Editing a nanobody against a PASTA domain-containing protein

The target is a PASTA domain-containing protein from Nocardiaceae, possibly a single domain of it: MAGVVVAGAVSFGAAGVAQAGELIRVPNVTGMSVFGATERLSEAGFDNVIASSPDATGLVAGTTPRAGTLADEDTTVILLVPSD

The starting nanobody, numbered sequentially along its chain, is: QVQLQESGGGLVQAGGSLRLSCAASGRTSSIFAMGWFRQAPGTEREFVAAIQTRTGRAYYADSVKGRFTISIDKAKNTVYLQMNSLKPEDTAVYYCAAAVRRGGIYYFSYWGQGTQVTVSS

Here is the predicted structure of the unmutated complex.
């Protein structure tokens, strides 16, 4: 029982005990398709992704949060896709 | 399938507050998230805030964090954007948008007509 509640030691298989959440740098996905950008973000740890336009033929012009931003892994990343 | 109606825009002095509303109707059970975008003359449309309808988790653009609060009334299928500490640079047409899933990906597919917010200095 070693009082061994080192929270950091169990933060990742035990949902809800993660300390402060890991901050992950948003990758740059500019110029990718919506599908490619979504996969790249998932590989980085961002699984909540929404495209700003229903036209899947557009290329990503940017993201919110911006590329390089440190954000929690459960952050929703908006893919900014020009609609015109 | 989904119709969105914004309200609450208007003219307000810098430092003031406004609350925008967006009521969704139609096939609202298909909506994953609702949110707000804005567009000022001569600029690209930009993301402001969004909320996931099932969880209530909210997300904000950096430019509005701490000043704007998005919330949802699930019984009314209505989202609200409380805008405090308004600045002239918040002047824009504000659009409500609803995201649905298509082909395994979420898209903001439905849009309101927009409501003008003007912040005078």
């Amino acid at each position: 029982m070693a009082g061994v509640v080192v929270a950091g030691a169990v933060s990742f298989g035990a949902a809800g005990v993660a300390q402060a959440g890991e901050l992950i740098r948003v990758p740059n996905v500019t110029g990718m398709s919506v599908f490619g950008a979504t996969e790249r973000l998932s590989e980085a740890g961002f699984d909540n992704v929404i495209a700003s336009s229903p036209d899947a033929t557009g290329l990503v012009a940017g993201t919110t949060p911006r590329a390089g931003t440190l954000a929690d892994e459960d952050t929703t990343v908006i893919l900014l896709v020009p609609s015109d | 399938q989904v119709q969105l109606q914004e309200s609450g825009g208007g003219l307000v002095q810098a430092g003031g507050s406004l609350r925008l509303s967006c009521a969704a109707s139609g096939r609202t059970s298909s909506i994953f998230a609702m949110g707000w975008f804005r567009q000022a003359p001569g600029t690209e449309r930009e993301f402001v805030a969004a909320i996931q309808t099932r969880t209530g988790r909210a997300y904000y653009a950096d430019s509005v964090k701490g000043r704007f609060t998005i919330s949802i009334d699930k019984a009314k299928n209505t989202v609200y954007l409380q805008m405090n500490s308004l600045k002239p640079e918040d002047t824009a047409v504000y659009y409500c948008a609803a995201a649905v899933r298509r082909g395994g990906i979420y898209y903001f597919s439905y849009w309101g007509q927009g409501t003008q917010v003007t912040v005078s200095s």

All structures and binding outcomes here are computed, and none has been measured.

The first trial makes Y106T in the binder's CDR3, and predicted binding suffers. Tyr106 lies against target Ile50 and forms a backbone-to-backbone hydrogen bond with target Ala51. The variant has no reliable pose, perhaps because threonine is too small to cover the isoleucine. The starting design remains the parent, the best design so far.

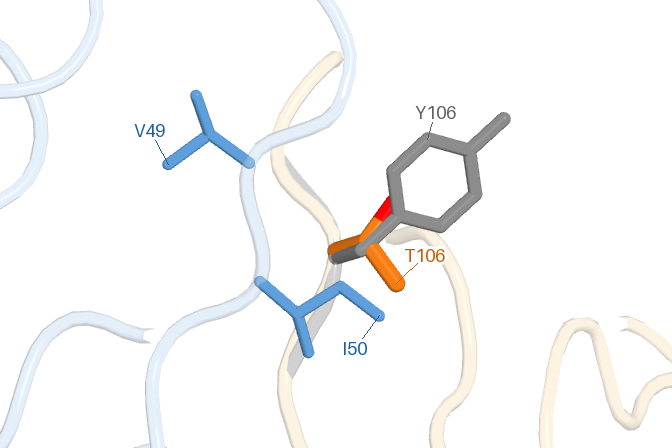
Y106T near target Val49 and Ile50, with the old side chain gray, the new one orange and the target's residues blue. Only one of the repeated predictions is pictured each time, with dashes for its possible hydrogen bonds; the text goes by what most predictions agree on, which may be fewer bonds.

Against that parent, S29D in CDR1 and G104R in CDR3 together raise predicted affinity. Neither position touches the target steadily before or after, so the contacts offer no explanation, and neither edit can be credited alone. Both are carried forward.

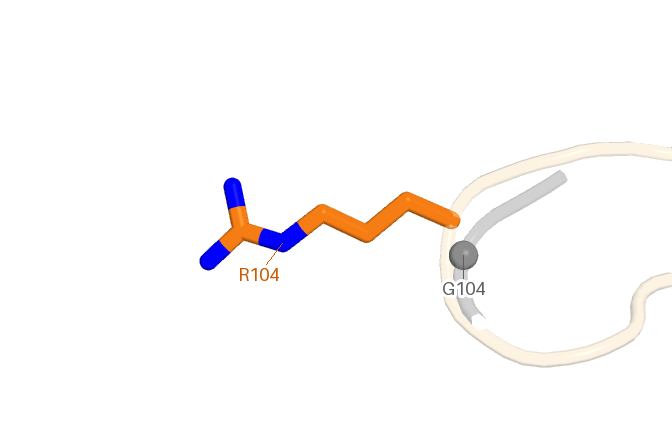
G104R, with no target residue close enough to draw.

The next variant combines Q52H in CDR2 with Y107I in CDR3 and is predicted to be a much weaker binder. The parent's Gln52 only grazes target Asn48 and Thr76, whereas its Tyr107 rests on target Val34, Ala51 and Pro54. No dependable pose emerges. Losing the broad ring is a plausible cause, though the histidine may contribute.

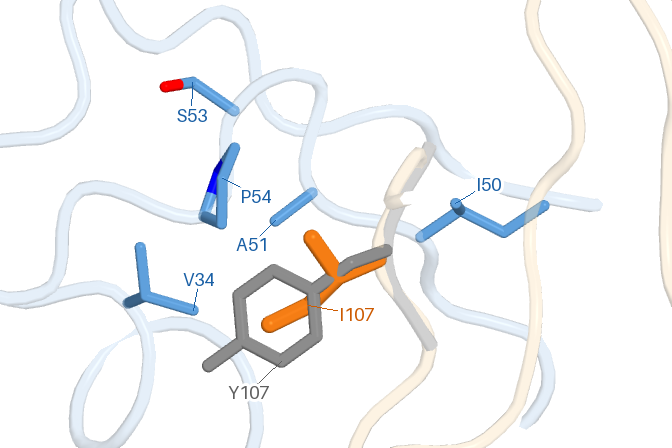
Y107I with target Val34, Ile50, Ala51, Ser53 and Pro54.

With R57Y in CDR2, modelled binding drops sharply. Arg57 forms a salt bridge with target Asp72 and a hydrogen bond with target Thr75. Tyrosine merely leans on target Asp74, and the binder's Tyr59 loses contact with Thr75. This acidic patch appears to favor a positive charge.

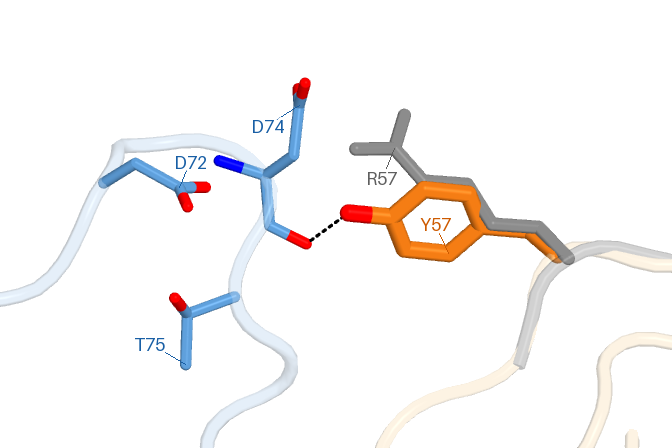
R57Y near target Asp72, Asp74 and Thr75, with the old binder laid onto the new pose.

If R102L is made in CDR3, binding is likely to be poorer. Arg102 only brushes target Pro54, leucine makes no lasting contact, and the binder's Gln52 gains a hydrogen bond to target Thr76. These small changes do not account for the decline.

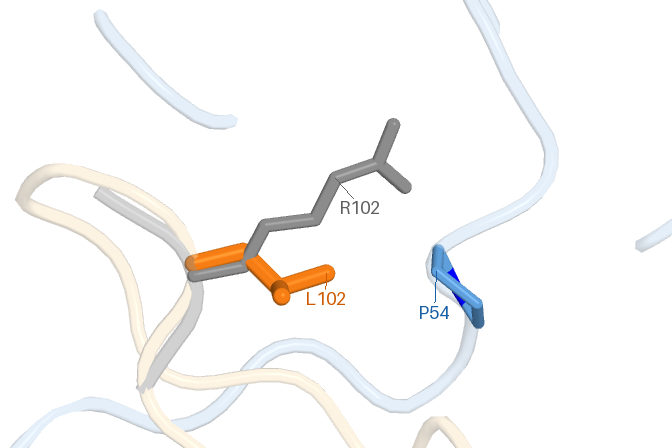
R102L beside target Pro54.

Pairing F32T in CDR1 with Y107Q yields a binder expected to grip far less firmly. Phe32 sits against target Ile50, and Tyr107 against target Val34, Ala51 and Pro54. With both rings replaced by polar groups, no convincing pose is found. Lost hydrophobic contact probably matters, but the two effects cannot be separated.

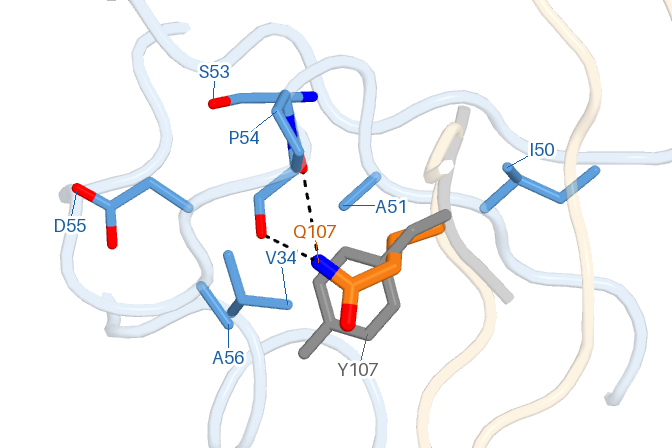
Y107Q among target Val34, Ile50, Ala51 and Pro54.

For I105L in CDR3, predicted binding suffers greatly. Ile105 touches target Val34 and Phe35. Leucine keeps Phe35 but trades Val34 for Thr38, while the binder's Arg104 gains contact with Phe35. Since the two side chains are isomers, the fit against this target helix seems to depend on where the side chain branches.

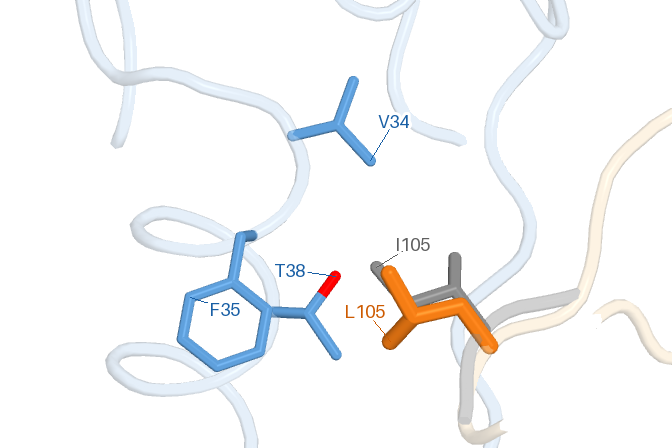
I105L with target Val34, Phe35 and Thr38.

Relative to the parent, R54E in CDR2 raises computed affinity greatly. Neither arginine nor glutamate contacts the target steadily, and the binder's Ile105 loses its contact with target Phe35. The contacts leave the gain unexplained. This variant becomes the parent.

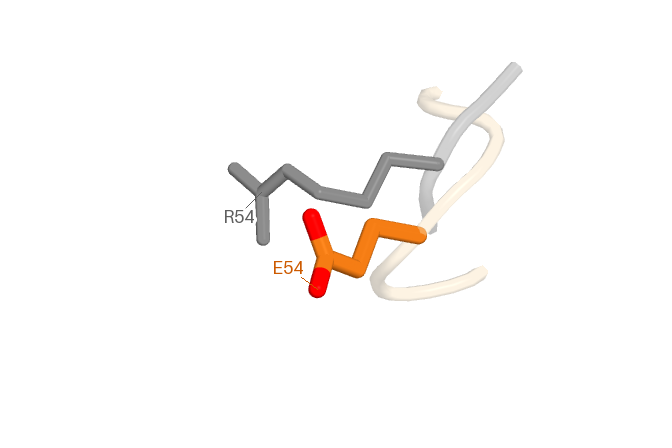
R54E, with no target residue near enough to show.

The variant carrying A33E in CDR1 and Y107W is predicted to bind much more weakly. Ala33 lies at the edge of target Ile50, and Tyr107 covers target Val34, Ala51 and Pro54. The variant cannot be placed with confidence. A charge beside the isoleucine, an oversized ring, or both could be responsible.

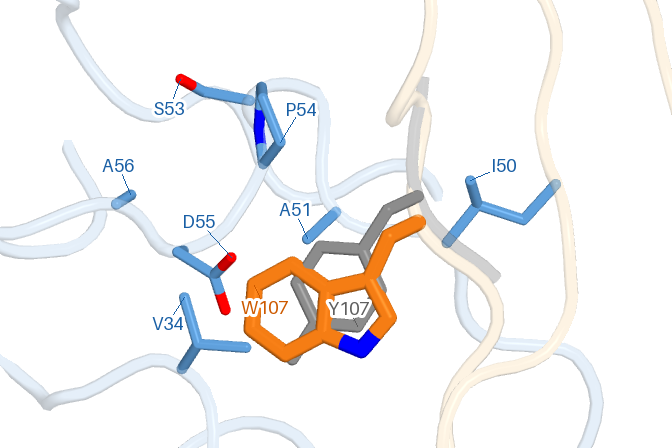
Y107W near target Val34, Ile50, Ala51 and Pro54.

When F32G is combined with F108L in CDR3, modelled binding falls steeply. Both phenylalanines press on target Ile50, and Phe108 also touches target Ser52 and pairs its backbone with target Ala51. No trustworthy pose remains, plausibly because the pair strips two rings from around one hydrophobic residue.

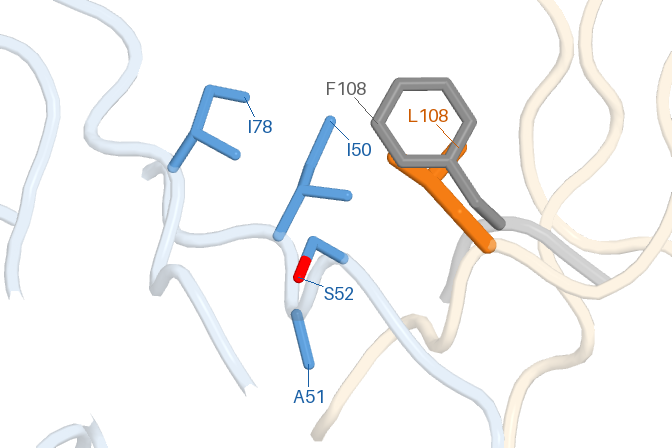
F108L with target Ile50, Ala51, Ser52 and Ile78.

With Y59N in CDR2, binding is likely to be poorer. Like tyrosine, asparagine touches target Thr76 and hydrogen-bonds to its backbone. Elsewhere, the binder's Arg57 gains contacts with target Asp74, but its framework Phe47 leaves target Leu80 and its Tyr106 loses a backbone bond to target Val49. Keeping the Thr76 bond is apparently not enough.

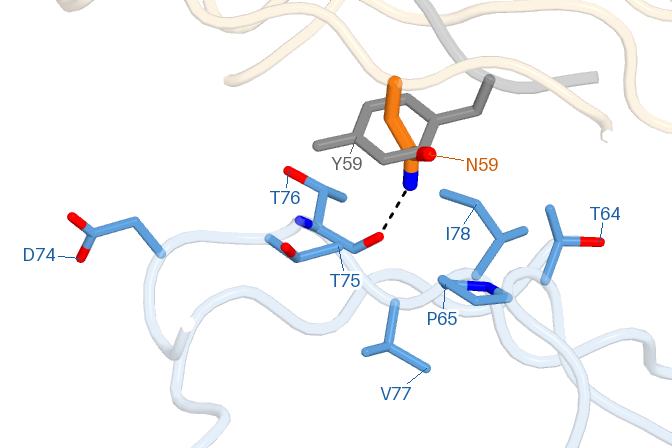
Y59N near target Thr64, Pro65, Thr76 and Ile78.

At the same position, Y59L yields a binder expected to grip about as firmly as the parent. Leucine gives up the hydrogen bond but touches target Thr64, Pro65, Thr76 and Ile78. The Leu80 and Val49 contacts disappear here too, so they alone cannot explain the asparagine result. Nonpolar bulk may be what tyrosine and leucine share. The parent keeps Tyr59.

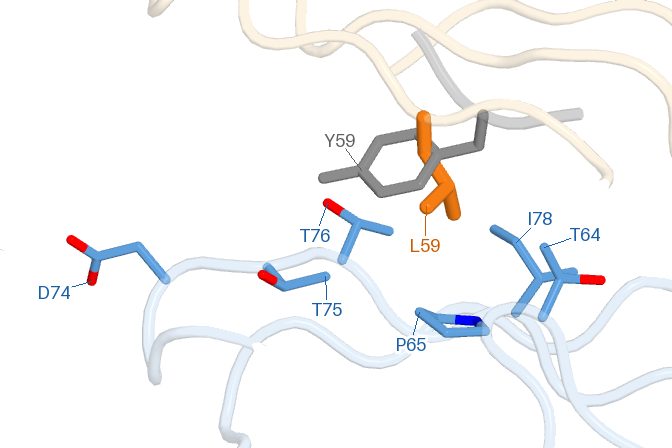
Y59L near target Thr64, Pro65, Thr76 and Ile78.

After A50P in CDR2, predicted binding suffers badly. The binder's Ala50 scarcely reaches target Ile78, while proline contacts both Ile78 and Thr76. However, its framework Phe37 and Phe47 lose target Ser52 and Leu80 respectively, and its Arg57 loses the bond to target Thr75. Proline restricts the backbone and lacks an amide hydrogen, so distortion may outweigh the added contact.

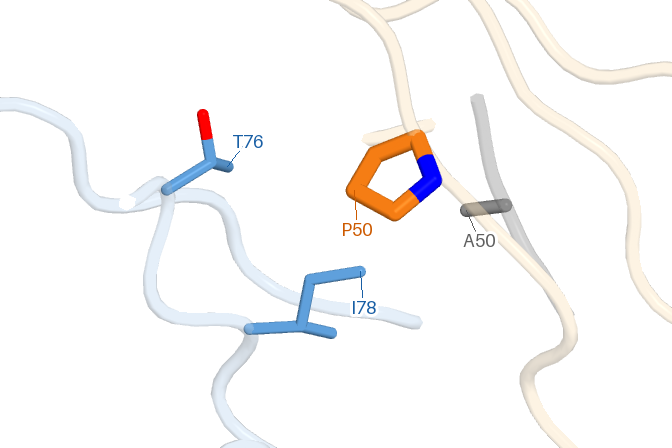
A50P beside target Thr76 and Ile78.

Together, Y59F and Y107N lower computed affinity far below the parent's. Phe59 still touches target Thr76 but without the hydrogen bond. Asn107 keeps target Ala51, gains Ala56 and bonds to the backbone of Ser53 and Pro54, but loses Val34. Because leucine is tolerated at binder position 59, suspicion falls on Y107N, although this trial does not isolate it.

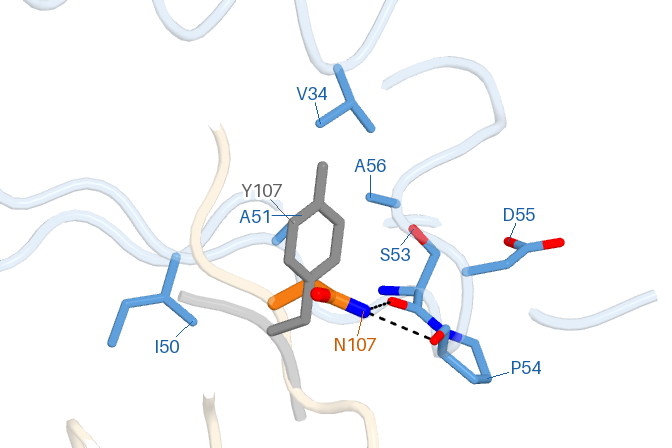
Y107N among target Val34, Ala51, Ser53, Pro54 and Ala56.

The variant with A33N and F108L is predicted to be much the weaker binder. Both positions border target Ile50, Ala33 lightly and Phe108 closely, and the pose again becomes uncertain. F108L has now appeared in two unfavorable pairs, which suggests, without proving, that its ring matters.

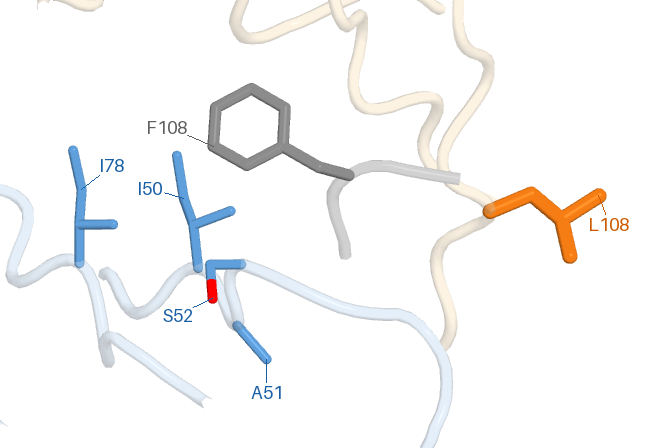
F108L near target Ile50, Ala51, Ser52 and Ile78, with the variant laid onto the earlier design's pose.

With Q52E, modelled binding rises. Glutamate retains the hydrogen bond that the parent's Gln52 makes to target Thr76, and the binder's Arg57 gains contact with target Asp74. A carboxylate may accept that bond more strongly or help position the arginine. The edit joins the parent.

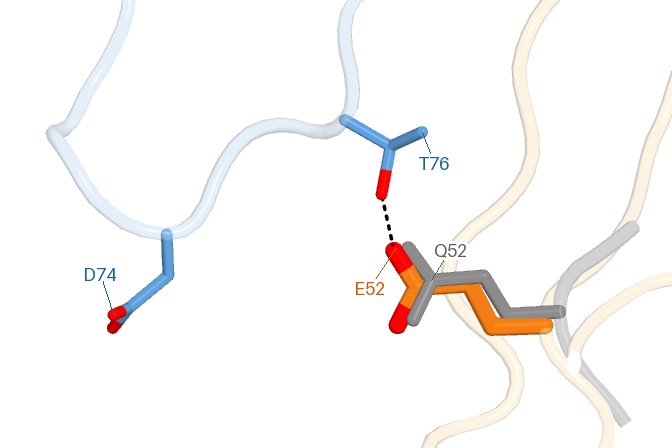
Q52E with target Asp74 and Thr76.

If Y106N is made, binding is likely to be far poorer. Tyr106 covers target Ile50 and forms backbone bonds with target Val49 and Ala51, of which asparagine keeps only the Ala51 bond. The binder's Arg104 and Ile105 also lose target Thr38 and Val49 respectively. As with threonine, a small polar side chain seems unable to anchor this stretch.

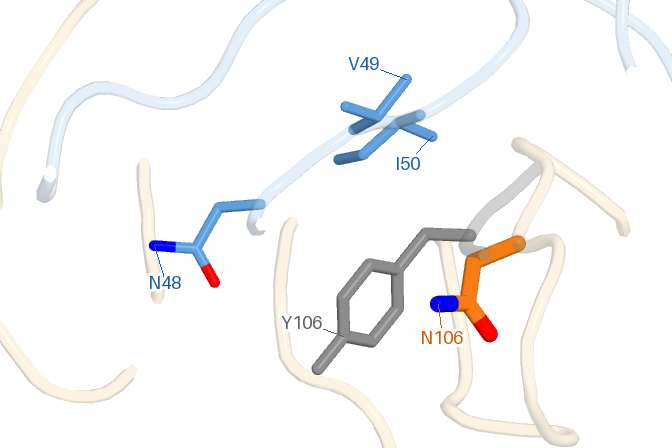
Y106N near target Asn48, Val49 and Ile50.

Combining R57N with Y107M yields a binder expected to grip much less firmly. Asn57 has no stable contact, forfeiting the salt bridge to target Asp72 and the contact with Asp74. Met107 keeps target Pro54 but loses Ala51. Either loss could matter, and the first echoes R57Y.

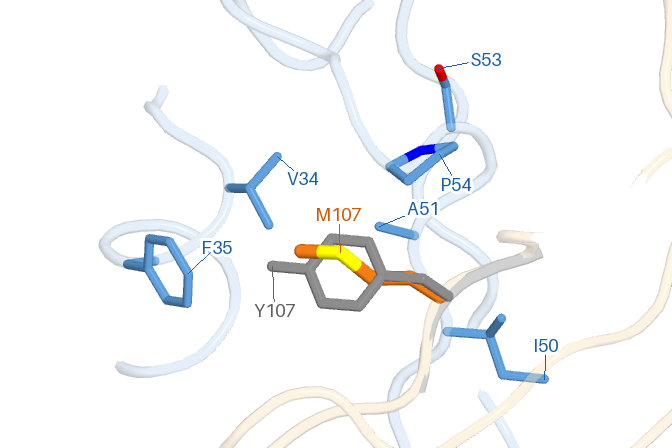
Y107M with target Val34, Ile50, Ala51 and Pro54.

The best design overall carries S29D, Q52E, R54E and G104R. Its interface is confidently modelled, and it is predicted to bind far better than the start.

Its sequence is: QVQLQESGGGLVQAGGSLRLSCAASGRTDSIFAMGWFRQAPGTEREFVAAIETETGRAYYADSVKGRFTISIDKAKNTVYLQMNSLKPEDTAVYYCAAAVRRGRIYYFSYWGQGTQVTVSS

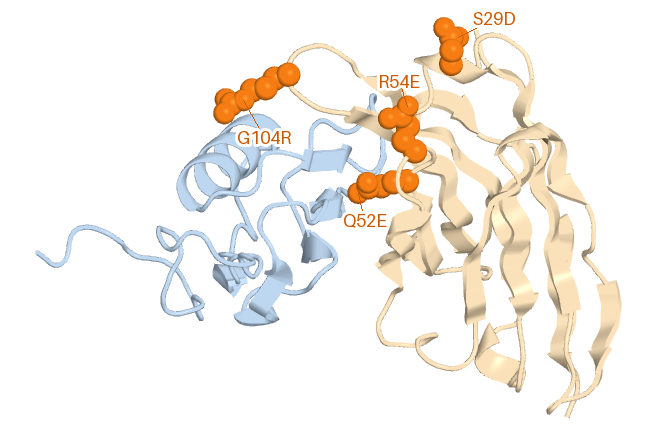
The final complex, with the target pale blue, the binder pale orange and side chains that differ from the start as orange spheres.

The predictions favor a binder that surrounds target Ile50 with nonpolar side chains, here Phe32, Ala99, Tyr106 and Phe108, while its CDR3 backbone pairs with target Val49 and Ala51. The case for a ring is clearest at binder position 106, since Phe32, Tyr107 and Phe108 change only alongside other edits. Isoleucine is preferred to leucine at 105, and the framework's Phe37 and Phe47 extend the contact to target Ser52, Thr64, Ile78 and Leu80.

Around target Asp72 to Thr76, the predictions favor a binder with arginine at 57, glutamate at 52, and tyrosine or leucine at 59. They also prefer glutamate at 54 and arginine at 102, for reasons the contacts do not reveal. They argue against small polar residues at binder positions 59 and 106, proline at 50, and removing the positive charge at 57.